User: A methionine lies among the strands of this site, between histidines and glutamates. The target is a bacterial DUF4926 domain-containing protein.

Target sequence: MIAEHAYAVLTRDMPEHGLASGDVGVVIHIHRQSGKDEPIGYMLELFTVDGRSIGEVSVPADAVRAVNDNDRVQVRPVAAE

Starting minibinder: DPDFPEEPPDEDGLERYLDGLPYSNVKRKVERWLERVREEPGSPRGEFYRALLRVAVRVALRKVEREGDEEFLRYLREIAR

Backbone model:
Amino acid sequence: MIAEHAYAVLTRDMPEHGLASGDVGVVIHIHRQSGKDEPIGYMLELFTVDGRSIGEVSVPADAVRAVNDNDRVQVRPVAAE
Amino acid sequence: DPDFPEEPPDEDGLERYLDGLPYSNVKRKVERWLERVREEPGSPRGEFYRALLRVAVRVALRKVEREGDEEFLRYLREIAR
Repeated sequence: MIAEHAYAVLTRDMPEHGLASGDVGVVIHIHRQSGKDEPIGYMLELFTVDGRSIGEVSVPADAVRAVNDNDRVQVRPVAAE
Repeated sequence: DPDFPEEPPDEDGLERYLDGLPYSNVKRKVERWLERVREEPGSPRGEFYRALLRVAVRVALRKVEREGDEEFLRYLREIAR
């Protein structure tokens, strides 16, 4: 389970959202079924490397993990229009 | 995924998160979440985004005067009605 306002890393590609494994976002909402603690999804805020918000996307809980101390930042360009 | 439950957001937690963001990021969220509300105005998904928007507008109103963004201040006042 990843806490609100923590960083999360995608563990698989999600091409329907233009996302790739290794993309990082901030959890801004945790999707739960009513009365259950187990998350089923996370709403992630995505940023450019210079910190501008790109938007939000909701992903299944099993598509992400929390960042850890051994993670390194990598950059991938997003395709132009 | 459109199948995620539309549980109401934690508005206090979201407000604290947004308060910590630069004005430009909050302004983008107002614009983006207003668009989401307008796409599905009567649905549970629309109501979820309306709750997000309410928080973002409140935060933006606190920041906008210090930024001198008079045009957006007028826009925020219209949204808040």

How do they meet?

Reply: The binder's opening loop lies near target H31, while its helices cover target I28, M43, E45 and E56. All structures here, and all gains, losses and ties, are computed rather than measured. Each step edits the best binder so far, called the reference.

User: What do E7→N, P8→G and D10→N do?

Reply: Binder E7 and P8 graze target H29, and binder D10 sits near target E4. The step is predicted to improve binding and becomes the reference. Binder N7 hydrogen-bonds to target H29 and the I30 and R32 backbone. Binder N10 bonds to target E4, probably replacing repulsion with attraction.

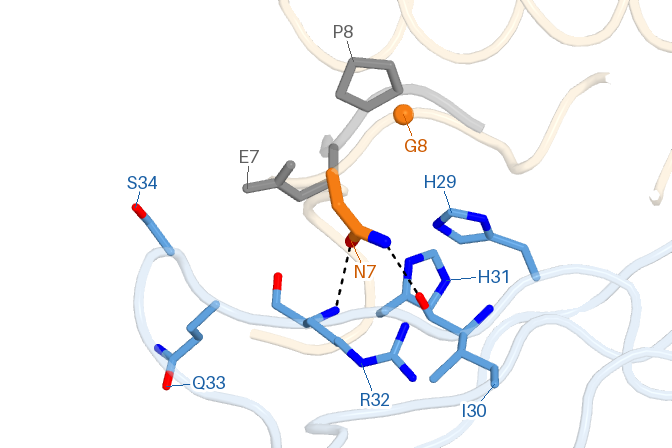
E7→N and P8→G beside target H29 through S34, with old side chains gray, new ones orange and target residues blue. Dashes in these pictures mark polar contacts in a single prediction; only those that persist from model to model count as bonds in the text.

User: And D3→Q, N7→H and L21→S?

Reply: Binder N7 makes those backbone bonds, while D3 and L21 brush target S58 and E45, respectively. This ranks far worse and is dropped. No reliable pose emerges; histidine may fit poorly where asparagine reaches the backbone.

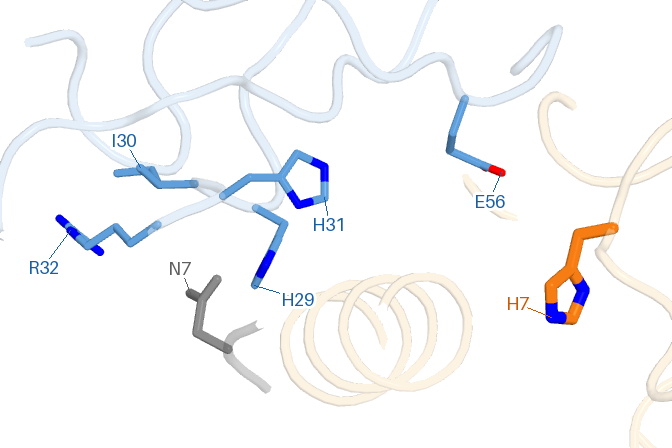
N7→H overlaid on the reference pose, with target H29 through R32 and E56.

User: What about D1→S, E6→Y and P9→V?

Reply: Binder E6 contacts target Q33 and S34; binder D1 and P9 skim target I40 and H29. The calculation favors these edits, and they are kept. The new residues gain no steady contact, so the contacts leave this unexplained.

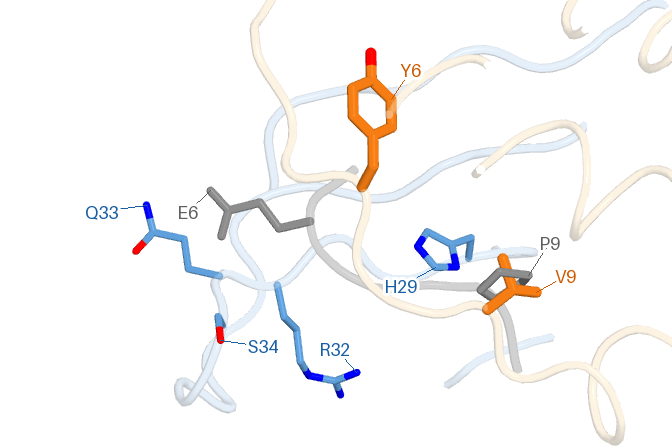
E6→Y and P9→V near target H29, R32, Q33 and S34.

User: How do N25→Q, F48→Y and L52→Y fare?

Reply: Binder N25 bonds to the backbone of target G51 and S53, and binder F48 and L52 rest on target M43. The step is predicted to weaken binding greatly and is discarded. Binder Q25 loses those bonds, perhaps through its extra length, and binder Y48 leaves target M43 for H31.

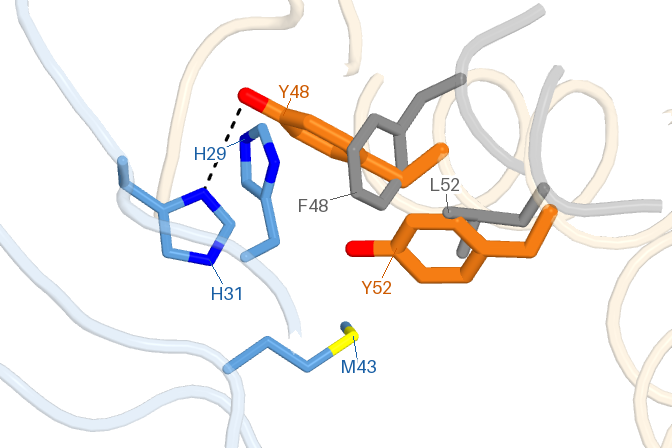
F48→Y and L52→Y with target H29, H31 and M43.

User: And G13→S, W33→F and P41→A?

Reply: Binder G13's backbone bonds to target H5, binder W33 bonds to target E56, and P41 has no steady partner. The step is predicted to be neutral, so the reference stands. Binder S13 adds bonds to target E4 and H5, possibly offset by those lost at binder positions 10 and 33.

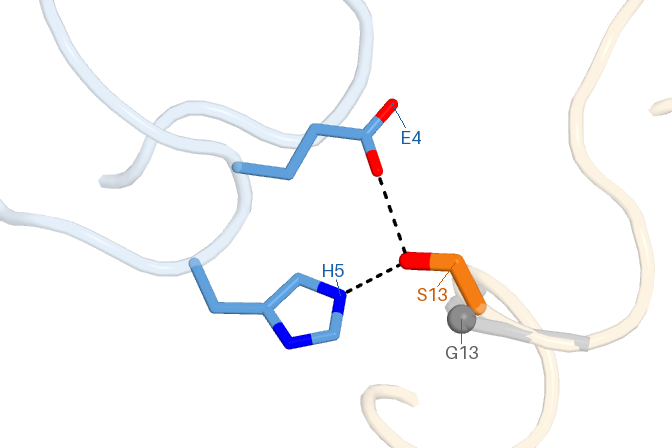
G13→S beside target E4 and H5.

User: What follows from F4→Y, N10→E and Y49→L?

Reply: Binder F4 nestles among target H31, G41 and S58 through P60; binder N10 holds target E4, and binder Y49 meets target M43. This is strongly disfavored by the calculation and dropped. Binder Y4 loses target V59 and P60, binder L49 disengages, and binder E10 probably restores repulsion with target E4.

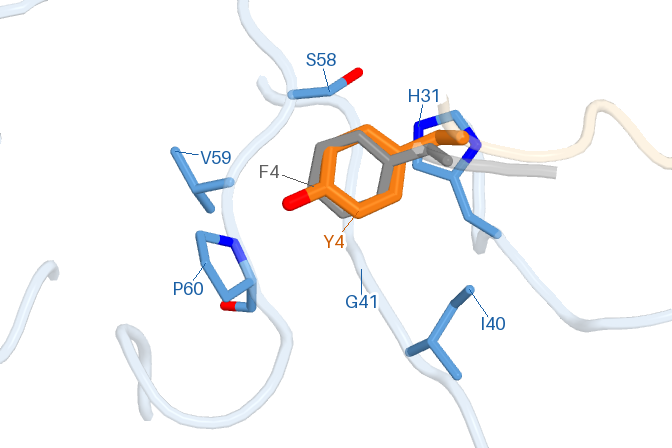
F4→Y among target H31, I40, G41 and S58 through P60.

User: What about N7→G, V9→P, Y17→R and K29→V?

Reply: Binder N7 holds the target backbone, and V9 grazes target H29. Binder Y17 covers target H5, V26 and I28, while binder K29 pairs with target E45 and E56. The variant ranks far worse and is discarded. Its placement is uncertain, plausibly because backbone bonds and aromatic packing go together.

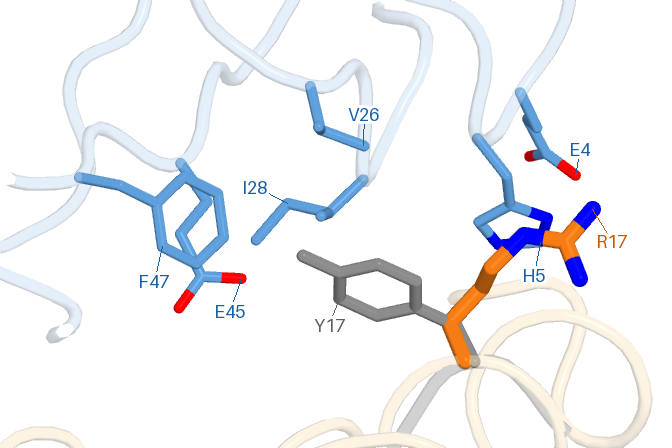
Y17→R overlaid on the reference pose, near target H5, V26, I28 and E45.

User: And F4→H, L14→I and R32→V?

Reply: Binder F4 fills its pocket, L14 skims target H5 and I28, and binder R32 forms a salt bridge with target E56. The step is predicted to impair binding and is dropped. Binder I14 settles against target I28, but the lost bridge and binder H4's reduced packing probably outweigh that.

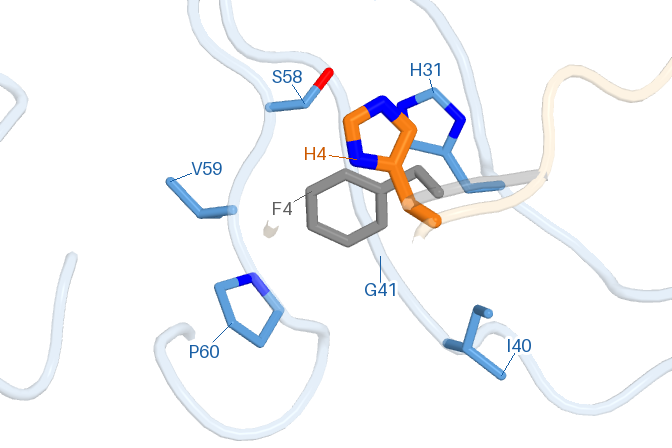
F4→H among target H31, I40, G41 and S58 through P60.

User: How about V9→N, Y17→K and W33→K?

Reply: Binder V9, Y17 and W33 meet target H29, the V26/I28 patch and E56, respectively. The edits are predicted to be highly deleterious and are not kept. There is no dependable pose; lysines likely replace aromatic packing poorly, even near glutamates.

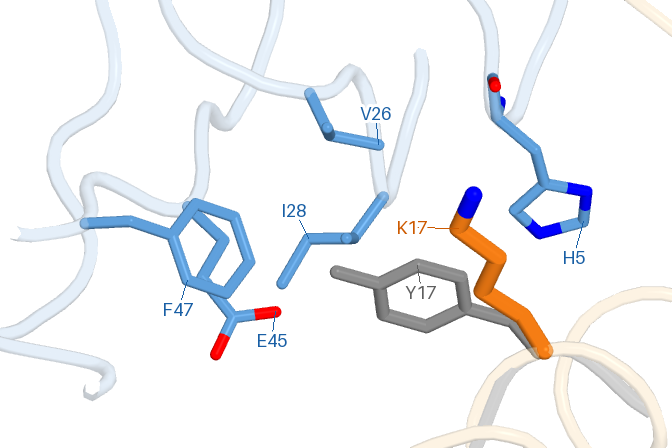
Y17→K overlaid on the reference pose, near target H5, V26, I28 and E45.

User: And Y17→R, W33→Y and L52→V?

Reply: Binder Y17 and W33 sit as before, with L52 against target M43. This ranks far worse, leaving the reference unchanged. Binder R17 retains only target H5, binder Y33 hardly reaches target E56, and binder V52 disengages, suggesting a cumulative loss of packing.

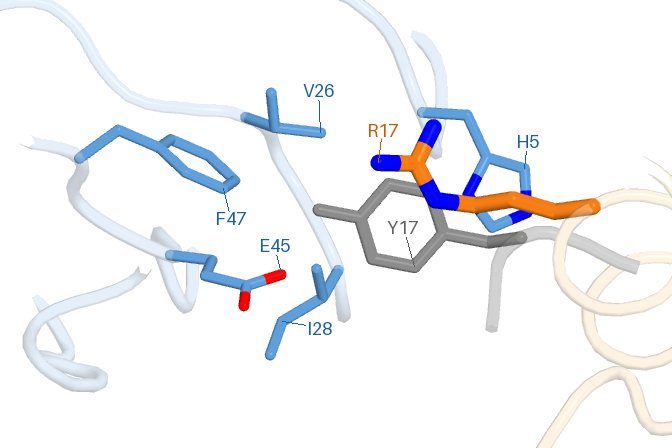
Y17→R with target H5, V26, I28, E45 and F47.

User: What do G8→P, V9→P, K29→A and L52→M do?

Reply: Binder G8 and V9 graze target H29, binder K29 bridges target E45 and E56, and binder L52 touches target M43. The step is predicted to strengthen binding and is carried forward. The new residues make little contact, but binder R32 gains a bridge to target E45, perhaps replacing the lysine's, and binder N7 regains a backbone bond to target H29.

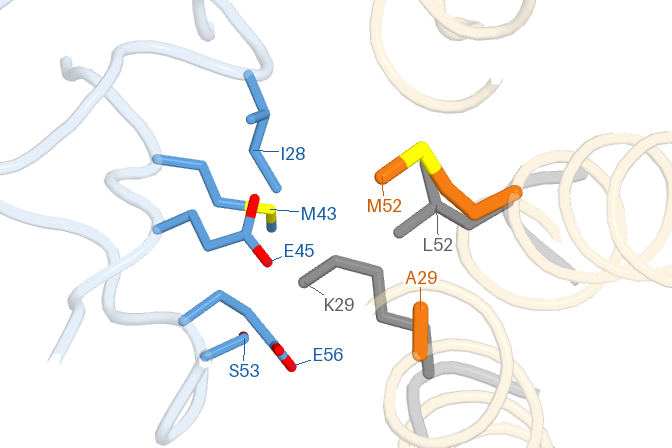
K29→A and L52→M with target I28, M43, E45, S53 and E56.

User: And W33→F, R36→K, V64→A and Y75→E?

Reply: Binder W33 and R36 both engage target E56; the other two lack steady partners. The variant ranks about the same and is not adopted. Binder F33 leans on target E56, possibly compensating for the lost hydrogen bond and salt bridge.

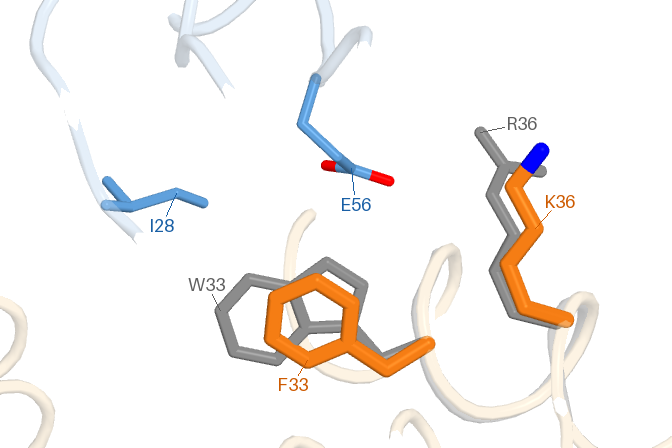
W33→F and R36→K with target I28 and E56.

User: What about P8→W, L18→Y and E31→R?

Reply: Of these, only binder P8 reaches the target, lightly, at H29. The step is predicted to be beneficial and becomes the reference. Binder W8 and Y18 merely brush target H29 and E45, so the effect may be indirect: binder W33 now rests on target M43.

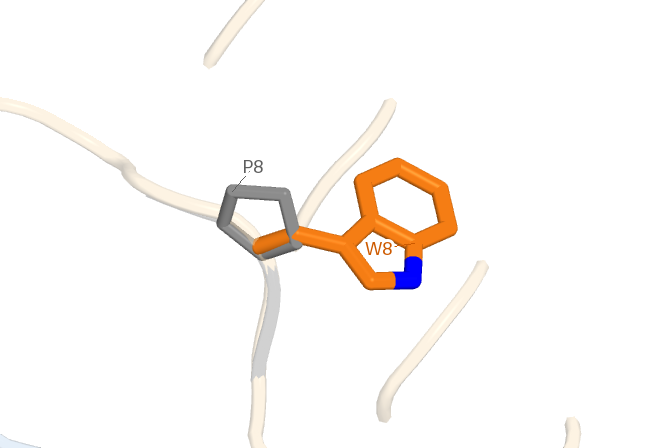
P8→W, with no target residue near enough to draw.

User: And Y6→H, Y18→H and R32→Q?

Reply: Binder Y6 lies on target H31, binder Y18 grazes target E45, and binder R32 bridges target E45 and E56. The calculation strongly disfavors this, and it is dropped. No trustworthy pose results; removing the charge between the glutamates is a plausible cause.

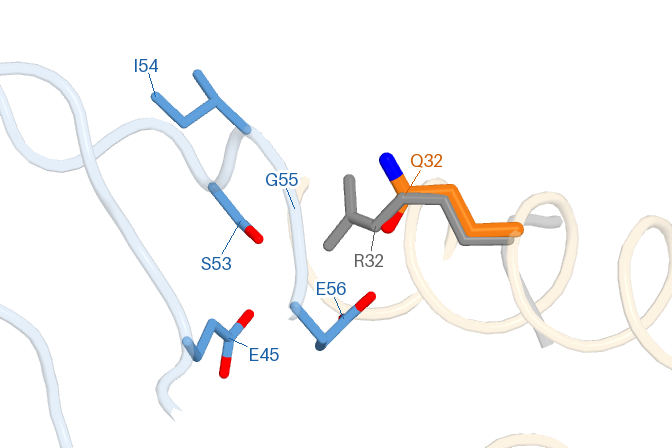
R32→Q overlaid on the reference pose, with target E45 and S53 through E56.

User: How do F4→Y, Y17→F and F48→L fare?

Reply: Binder F4 occupies its pocket, Y17 bonds to target E45, and binder F48 spans target H29 and M43. This ranks worse and is discarded. Binder F17 keeps its packing without that bond, binder Y4 loses target P60, and binder L48 loses target M43; any of these could contribute.

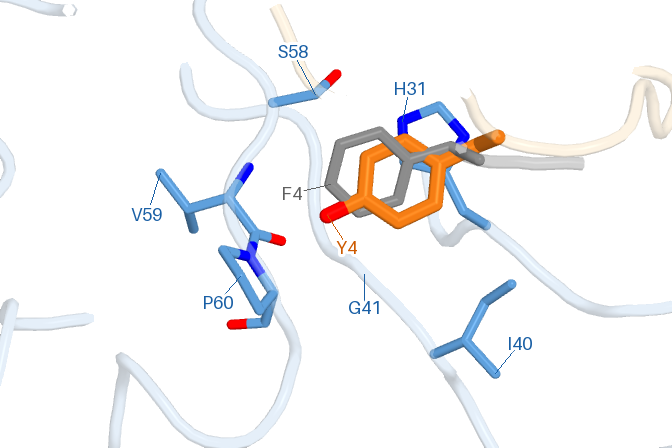
F4→Y beside target H31, I40, G41 and S58 through P60.

User: What about G13→S, P44→E and V64→A?

Reply: Only binder G13 has a steady partner, target H5. Binding is predicted to be essentially unchanged, so the reference stays. Binder S13 bonds to target E4 as binder N10 lets go, apparently an even trade.

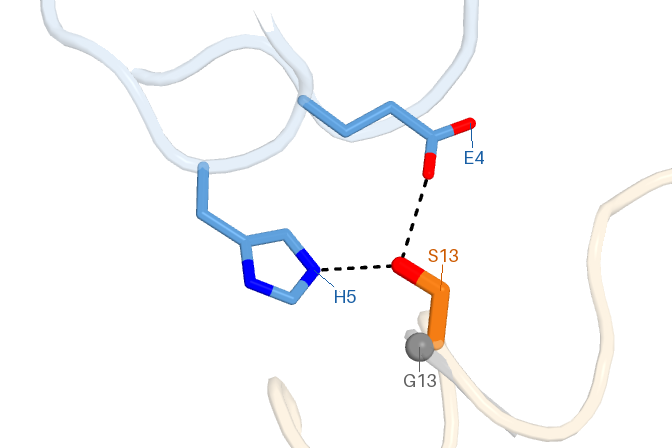
G13→S with target E4 and H5.

User: And G13→T, L14→I, Y17→F and F48→E?

Reply: Binder G13, L14 and Y17 gather around target H5, while binder F48 covers target H29 and M43. The step is predicted to impair binding severely and is dropped. The pose is unresolved; a charge against methionine or crowding by threonine could be responsible.

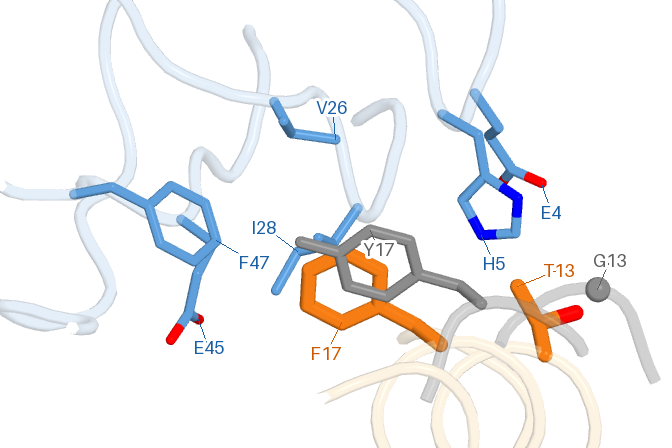
Y17→F and G13→T overlaid on the reference pose, near target E4, H5, V26, I28 and E45.

User: What do D3→N, G13→S and P44→E do?

Reply: Binder D3 and P44 lack steady contacts, and G13 bonds to target H5. The edits are predicted to be neutral and are not kept. Again binder S13 seems simply to replace N10 as target E4's partner.

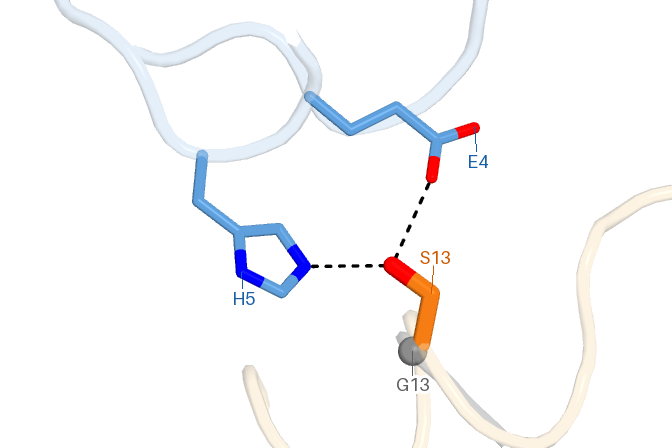
G13→S next to target E4 and H5.

User: Which design ranks best overall?

Reply: The one formed by the P8→W, L18→Y and E31→R step, which ranks far better than the start and has a confidently predicted interface.

Its sequence: SPDFPYNWPNEDGLERYYDGLPYSNVKRAVRRWLERVREEPGSPRGEFYRAMLRVAVRVALRKVEREGDEEFLRYLREIAR

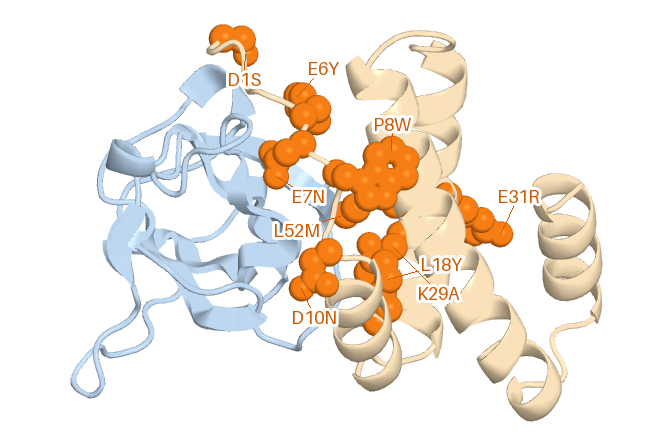
The final complex, target pale blue and binder pale orange, with side chains that differ from the start as orange spheres.

User: What does this target want from a binder?

Reply: The predictions favor aromatic packing: binder F4 between target H31 and P60, binder Y17 over target V26 and I28, and binder F48 and W33 on target M43, with phenylalanine tolerated at 33. They also favor asparagines at binder positions 7 and 25 for the target's backbone, neutral binder N10 beside target E4, and binder R32 between target E45 and E56.

They disfavor binders with an acid at 10, charges at 17 or 48, or replacements for F4, N7, N25 or R32. Because edits always come in groups, each single-position preference remains an inference.